A tyrosine on a β-strand of the competence protein from Jeotgalibacillus offers a binder both a backbone to hydrogen bond with and an aromatic ring to lie against. It belongs to a site of strands and adjoining loops, examined here with mutants of an 80-residue minibinder.

Target sequence: MTYSLEHDYYISSTTLALLPAFDIRYQTVIHDLRGIFYSEKSMKTLLEEACLRCGSRMGGRLDAAKIMLSIRNKIPLIIDPFNGIYAFPTHSSKSRHNAWFFLAHIDQLKPHPDNPKQTLIYLHNGQYMIADCSYSTAKEQSIRTTLLYYRYSINPLRNNGPKDLYFK

Starting binder sequence: MRIVEIRVSLALARRFARIFRAAGYHPTYMFYPRNGDPDDPSGYAILYILPSAAADKTAAEILADLRRAGRLSPDDDADD

Folding the sequences together gives this model.
Amino acid sequence: MTYSLEHDYYISSTTLALLPAFDIRYQTVIHDLRGIFYSEKSMKTLLEEACLRCGSRMGGRLDAAKIMLSIRNKIPLIIDPFNGIYAFPTHSSKSRHNAWFFLAHIDQLKPHPDNPKQTLIYLHNGQYMIADCSYSTAKEQSIRTTLLYYRYSINPLRNNGPKDLYFK
Amino acid sequence: MRIVEIRVSLALARRFARIFRAAGYHPTYMFYPRNGDPDDPSGYAILYILPSAAADKTAAEILADLRRAGRLSPDDDADD
């Protein structure tokens, strides 16, 4: 019998969010389509393991996203472009309140009706989670992550002529 | 390792979050709007209590402790 096999969590296509557990033993609480999981591993460790299983270190993937998006903070992560797994942070990596949300499961973002510092994150089945960031932040992070998804999973843009004439 | 689940109405979810945090718990939530309408705030939430904070207690035991401590009042169950 190995205790770790019963408590091991691996990021997958069913992962919805990684949140801080604020606990002596557990560092991360995971929202998953299968239920709630607690892990002794940090969010960074869980994400690193997922990136390594997909062929490279998290740091390299963050560097690629940083350059492509021309951004300096809250860098979204390319986890598994083949299966469409991408996530974005809500805060800097140094914040104890940082959380990660997985793009593929987000149907809609809505401002929290009572708290401007929170956002409702709706899933495709109509359930929702609350993110501890403003709607403007959640929307920006979602757009950044969608751009990564488009460029790495769907279809890179081609430079064969004017394509942005309808943006004013 | 025990995860305690407590179902509450959406109307009471914020109050329960405050009460649980004041008592030293760090719940996480999933929200279930009524009829699956993403714009309908009615329905319920499930609170998930951190294993270490739950200390092998059941949901009924946690709620009973909060009632004994006066942190849950009859007004939490009272209607207009």

Every gain, loss and neutral effect below, like every structure, is computed rather than measured. Each mutant is made from and compared with the parent, the best design up to that point. Swaps are always in the binder.

In the starting design, the binder's second strand runs beside that tyrosine, target Tyr128, and pairs with it through the backbone of Phe31. Elsewhere, binder Ile3, Tyr48 and Leu50 together cover target Ile36 and Tyr38, while binder Ser52 hydrogen bonds to target Asp23.

Phe31Leu leaves predicted binding essentially unchanged. Leucine keeps the backbone hydrogen bond to target Tyr128 and the packing against Tyr128 and Ile130, and also reaches Met129. Binder Tyr29 gains contact with target Ile130. A medium-sized aliphatic side chain can apparently stand in for the ring, but offers no advantage, so Phe31 stays.

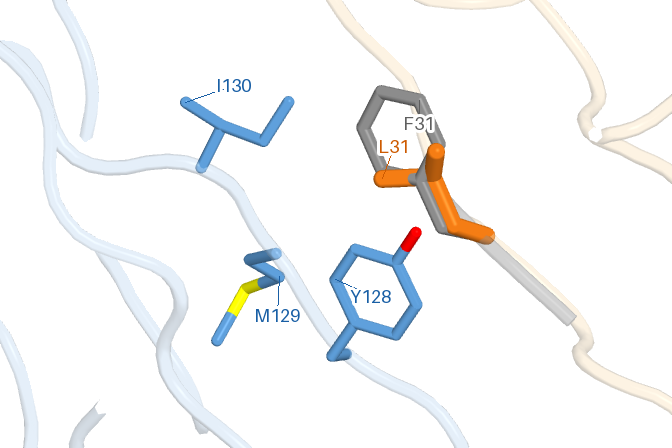
Phe31Leu, with the old side chain in gray, the new one in orange and target Tyr128, Met129 and Ile130 in blue. The close-ups each come from a single predicted structure, whose polar contacts are dashed; a bond that most other predictions lack is treated as absent in the text.

With Pro33Leu, predicted binding is reduced. Proline, in the loop just after the second strand, rests against target Tyr128, whereas the leucine mutant cannot be placed reliably on the target. Proline's compact ring and restricted backbone may suit this spot better than a longer, branched side chain. The parent is retained.

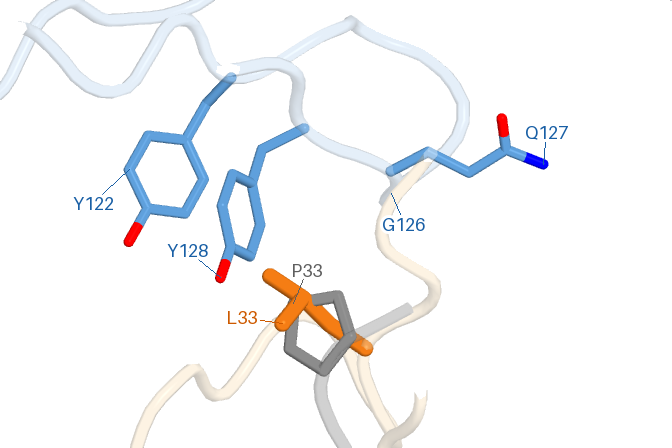
Pro33Leu beside target Tyr122, Gly126, Gln127 and Tyr128.

The mutant combining Ile3His, Tyr32Leu and Pro33Phe is far less likely to bind, by the model. In the parent, Ile3 lies against target Ile36 and Tyr38, Tyr32 against target Gln127, and Pro33 against target Tyr128. No dependable complex emerges for the mutant, and it is discarded. A polar histidine on a hydrophobic patch and a bulky ring at position 33 are plausible liabilities, but the swaps cannot be separated.

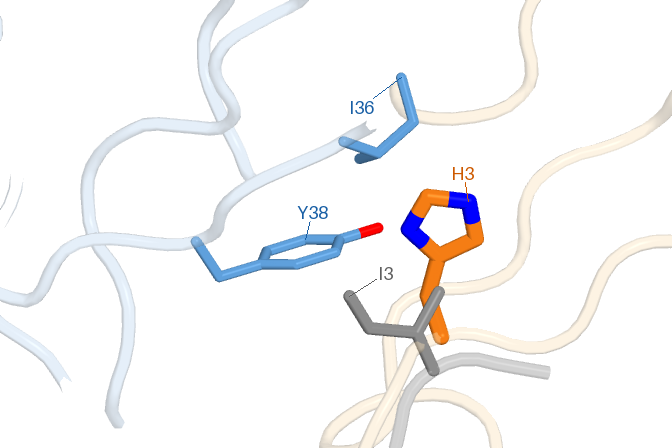
Ile3His near target Ile36 and Tyr38, with the mutant superimposed on the parent's pose.

Phe31Trp together with Tyr32Ser reduces predicted binding. The original strand residues span target Gln127, Tyr128 and Ile130 and supply the backbone pairing; after the swaps, the binder's placement is uncertain. Tryptophan may be too large for a position that accepts phenylalanine and leucine, or serine too small to cover target Gln127. Neither swap is kept.

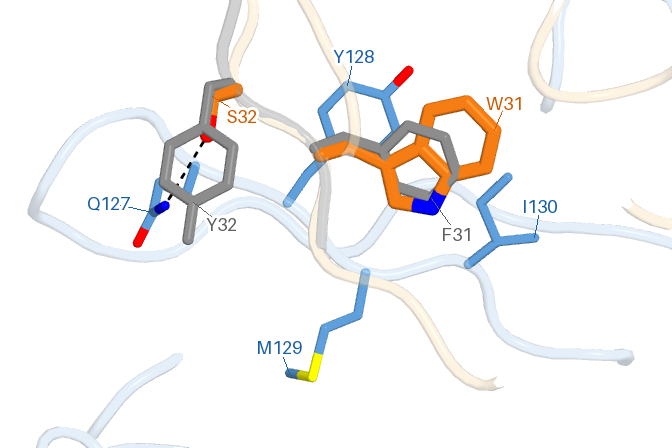
Phe31Trp and Tyr32Ser opposite target Gln127, Tyr128, Met129 and Ile130.

Arg14Glu together with Pro33Gly improves predicted binding. Arg14, on the first helix, only grazes target Asp114, and the glutamate has no consistent partner. Gly33 replaces proline's packing against target Tyr128 with faint contacts to Tyr122, Gly126 and Tyr128. Binder Met30 gains target Gln127, while binder Met1 loses target Tyr26. These contacts do not explain the improvement, and neither swap can be credited alone. This mutant becomes the parent.

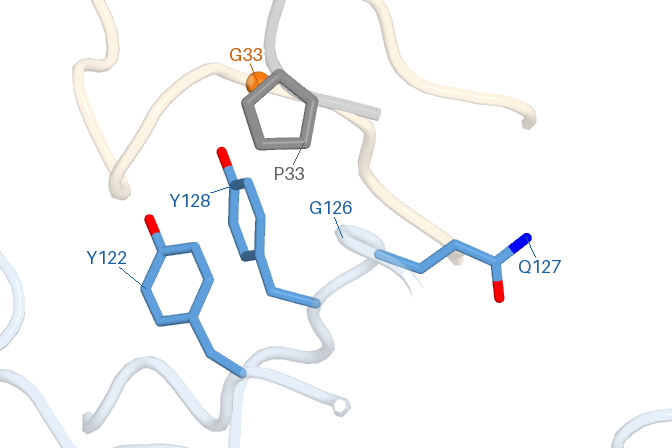
Pro33Gly with target Tyr122, Gly126, Gln127 and Tyr128.

When Phe31Val is paired with Gly36Tyr, predicted binding is greatly reduced. Valine still touches target Tyr128, but loses the backbone hydrogen bond to it and the packing against Ile130. At loop position 36, tyrosine simply preserves glycine's backbone hydrogen bond to target Tyr122. Binder Ile3 leaves target Ile36 for Tyr3 and Leu5, and binder Met30 and Pro51 lose target Gln127 and Tyr38, respectively. Such scattered changes suggest that the whole binder shifts, perhaps because valine is too short to anchor the strand, although Tyr36 may contribute. The parent stands.

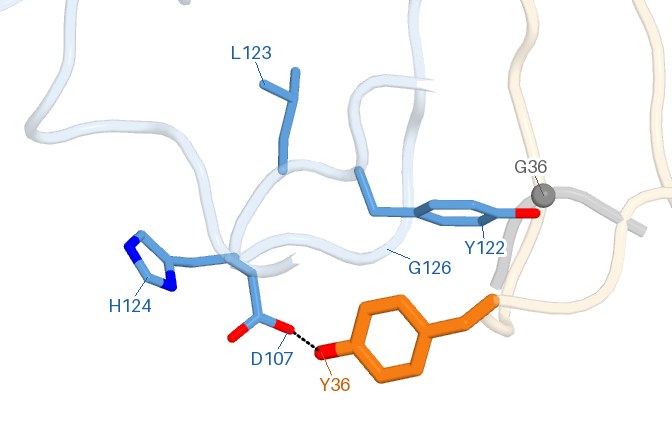
Gly36Tyr near target Asp107, Tyr122, Leu123, His124 and Gly126, with the parent superimposed on the mutant's pose.

Arg2Ser, Gly33Pro and Ala53Gln give a mutant that is more likely to bind, by the model. Ser2 gives up arginine's marginal contact with target Thr2, and the restored proline settles against target Gly126 and Tyr128. Where loop residue Ala53 only brushes target Asp23, the longer glutamine forms a hydrogen bond, as suits an amide facing a carboxylate. Binder Glu14, though not swapped here, now hydrogen bonds to target His112 and lies against both His112 and Ile130. Any of these changes could contribute, and all three swaps pass into the new parent.

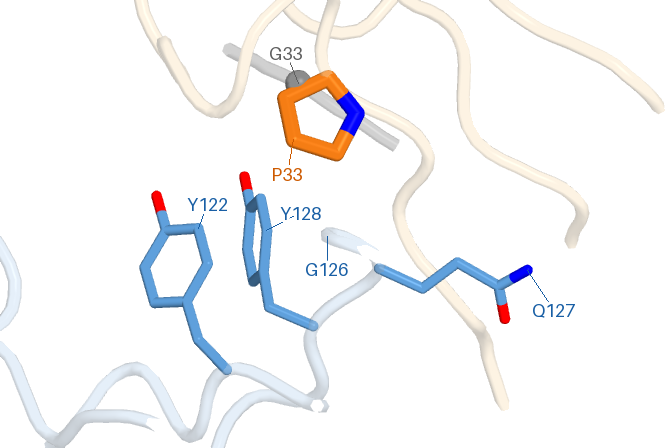
Gly33Pro alongside target Tyr122, Gly126, Gln127 and Tyr128.

With Tyr29Leu, predicted binding is improved. This second-strand residue is peripheral in both forms: tyrosine skims target His31 and Ile130, and leucine skims His31 and Met129. The gain belongs to this swap alone, yet the contacts do not account for it. Leucine might help the strand sit better within the binder's own fold. It is carried forward.

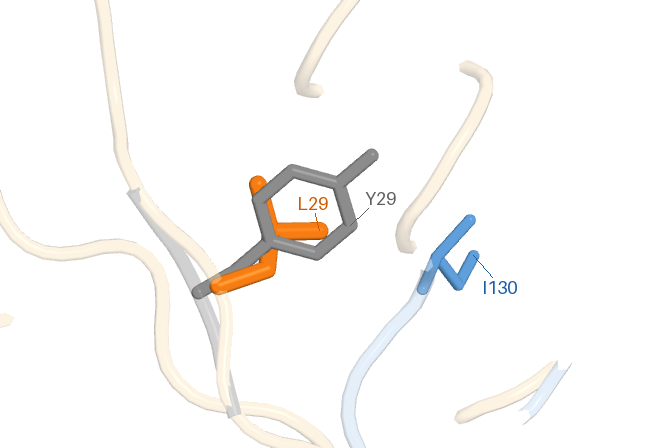
Tyr29Leu next to target Ile130.

The combination of Glu5Asn, Glu14Ile and Pro51Gln reduces predicted binding. Position 5, on the first strand, has no lasting target contact in either form. Ile14 still meets target Ile130 but loses His112, to which its hydrocarbon side chain cannot hydrogen bond. Gln51 gives up proline's contact with target Tyr38, while nearby binder Leu50 loses target Val29 and binder Ser52 its hydrogen bond to target Asp23. New packing by binder Met1 and Thr28 seems not to compensate, and the swaps are dropped.

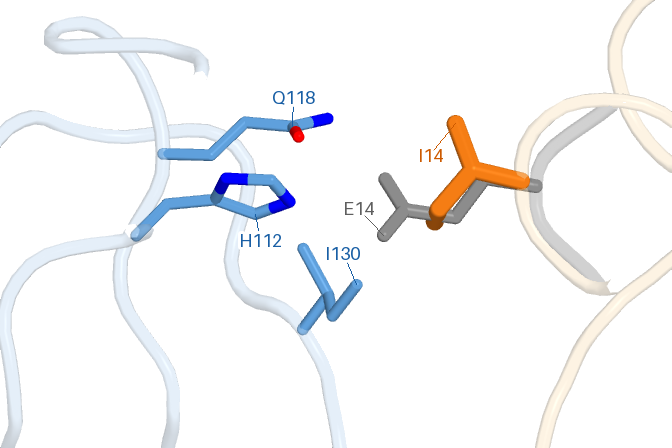
Glu14Ile facing target His112, Gln118 and Ile130.

A mutant carrying Met30Leu, Pro33Tyr and Pro51Val shows sharply reduced predicted binding. In the parent, Met30 lies against target His31 and Met129, Pro33 against target Gly126 and Tyr128, and Pro51 against target Tyr38. The mutant has no trustworthy bound arrangement from which to read new contacts. Removing both prolines may loosen the loops, and branched leucine may fit less readily than flexible methionine. The parent is kept.

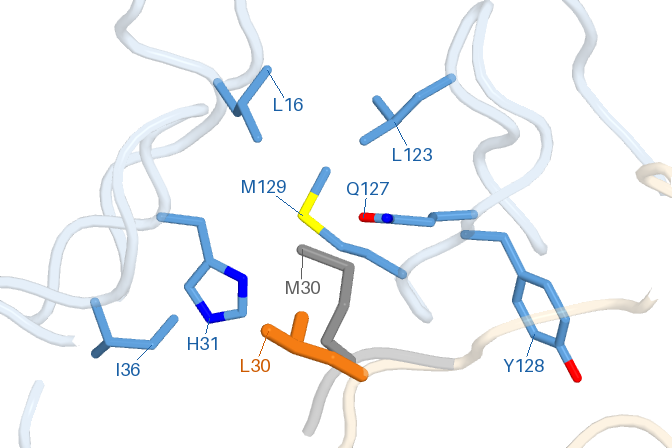
Met30Leu among target Leu16, His31, Ile36, Leu123, Gln127, Tyr128 and Met129, with the mutant overlaid on the parent's pose.

After Tyr32Phe, predicted binding is about the same. Either ring lies against target Gln127, which suggests that the hydroxyl adds little to this contact. Tyr32 remains in the parent.

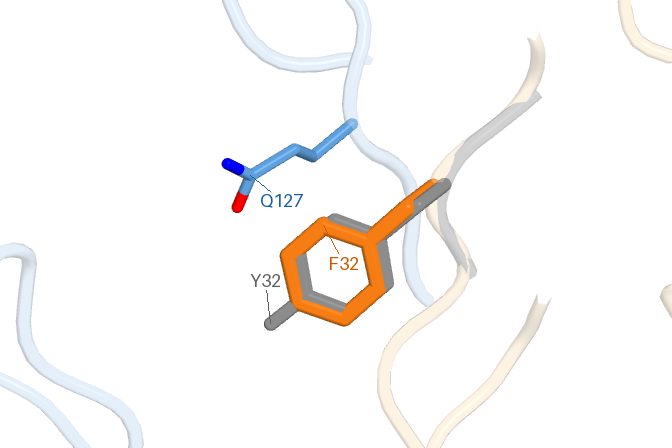
Tyr32Phe beside target Gln127.

Ile19Val with Gln53Ala has no appreciable effect on predicted binding. Neither side chain at helix position 19 engages the target consistently. Alanine trades glutamine's hydrogen bond to target Asp23 for a glancing contact, while binder Thr28 gains packing against target His31. Neither swap is adopted.

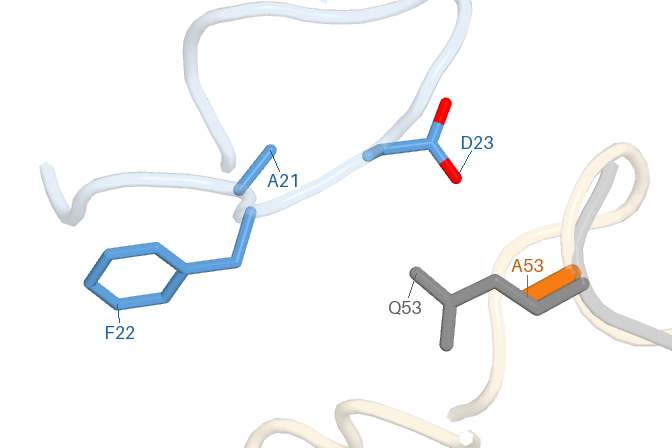
Gln53Ala in the double mutant, with target Ala21, Phe22 and Asp23.

Gln53Ala on its own leaves predicted binding effectively unchanged. Again the hydrogen bond to target Asp23 disappears and binder Thr28 gains packing against target His31. That bond therefore looks dispensable in this parent, perhaps because binder Ser52 already engages the same aspartate. This also cautions against crediting Ala53Gln for the earlier improvement. The parent keeps Gln53.

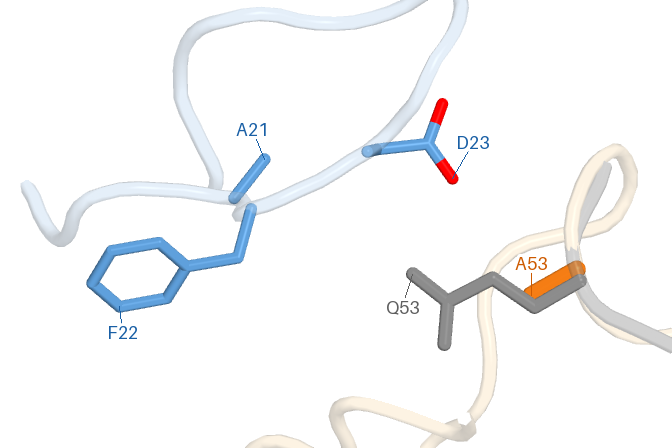
Gln53Ala as a single swap, with target Ala21, Phe22 and Asp23.

Ile3Val plus Pro33Tyr makes the design less likely to bind, by the model. Valine retains target Tyr38 but loses Ile36, instead meeting target Tyr3 through packing and a backbone hydrogen bond. Tyr33 extends proline's footprint to target Tyr122 and Gln127 and pairs its backbone with Gly126. Binder Met30 gains target Gln127, but binder Thr28 loses its hydrogen bond to target His31. The added contacts may come at the expense of more useful ones, and the mutant is set aside.

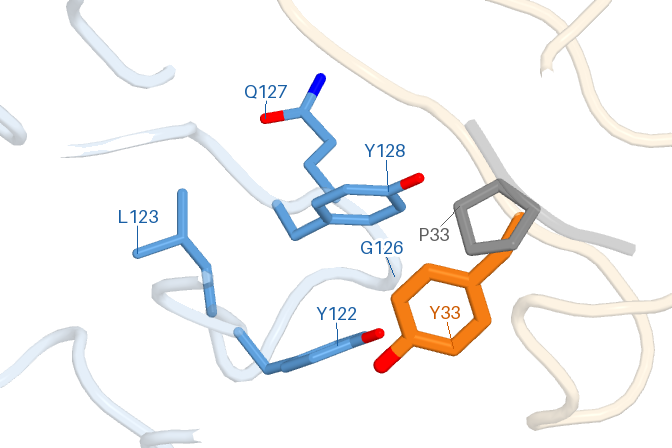
Pro33Tyr with target Tyr122, Leu123, Gly126, Gln127 and Tyr128.

With Ile3Met, Glu14Thr and Leu50Phe, predicted binding is much reduced. Met3 keeps target Tyr38 but loses Ile36, and Thr14 keeps the hydrogen bond and packing with target His112 but loses Ile130. Phe50 adds target Ala21 to leucine's contacts with Asp23, Tyr26, Val29 and Tyr38, while adjacent binder Pro51 loses target Tyr38. Binder Phe31 gains target Met129, and binder Gln53 hydrogen bonds to the backbone of target Phe22. Lost hydrophobic packing or crowding by the new ring could outweigh these additions, but no swap is isolated. None is retained.

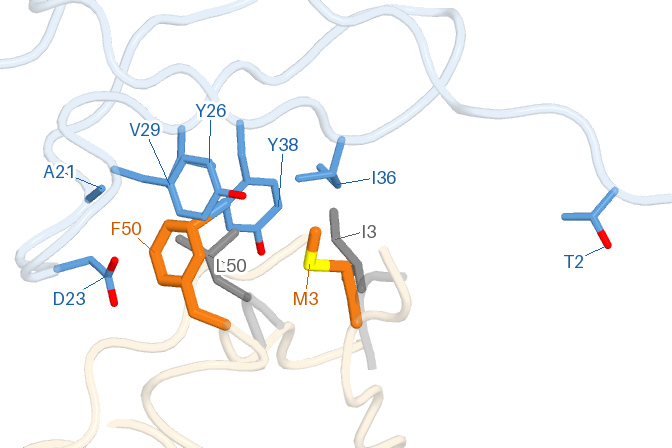
Leu50Phe and Ile3Met amid target Thr2, Ala21, Asp23, Tyr26, Val29, Ile36 and Tyr38.

The best design overall is the parent established by Tyr29Leu, which also differs from the start by Arg2Ser, Arg14Glu and Ala53Gln. Its predicted binding is greatly improved over the starting design, and its interface is modelled with confidence.

Final binder sequence: MSIVEIRVSLALAERFARIFRAAGYHPTLMFYPRNGDPDDPSGYAILYILPSQAADKTAAEILADLRRAGRLSPDDDADD

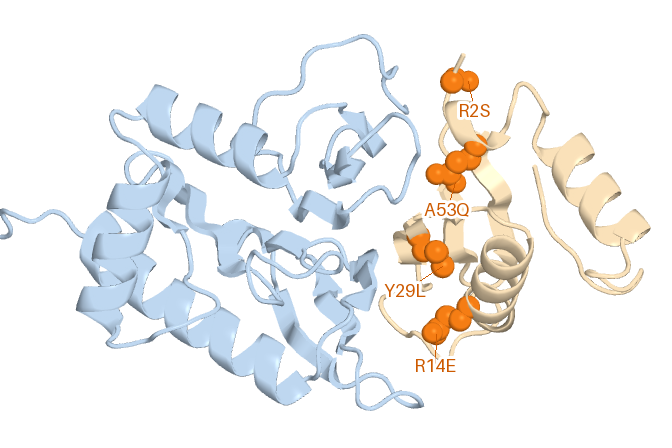
The whole final complex, with the target in pale blue, the binder in pale orange and the side chains that differ from the start as orange spheres.

Against this target, the predictions favor a binder strand that pairs with the backbone of target Tyr128 and covers Tyr128 and Ile130 with phenylalanine or leucine at binder position 31. In the best design this is flanked by Thr28 and Met30, which engage target His31, and by an aromatic ring at position 32, whose hydroxyl is optional. Leucine is preferred to tyrosine at position 29, for reasons the contacts leave open. Position 33 appears to need a compact residue: the best design has proline, and glycine also occurs in an improved mutant.

Beyond the strand, the favored binder has Ile3 on target Ile36 and Tyr38, Leu50 and Pro51 around target Tyr38, and Glu14 spanning target His112 and Ile130, although these positions are varied only in combination. Positions 19 and 53 tolerate the smaller residues tried. The predictions argue against bulky side chains at position 33 and, less certainly, against valine or tryptophan at 31, nonaromatic residues at 32, and swaps that draw binder residue 3 away from target Ile36 or binder residue 51 away from target Tyr38.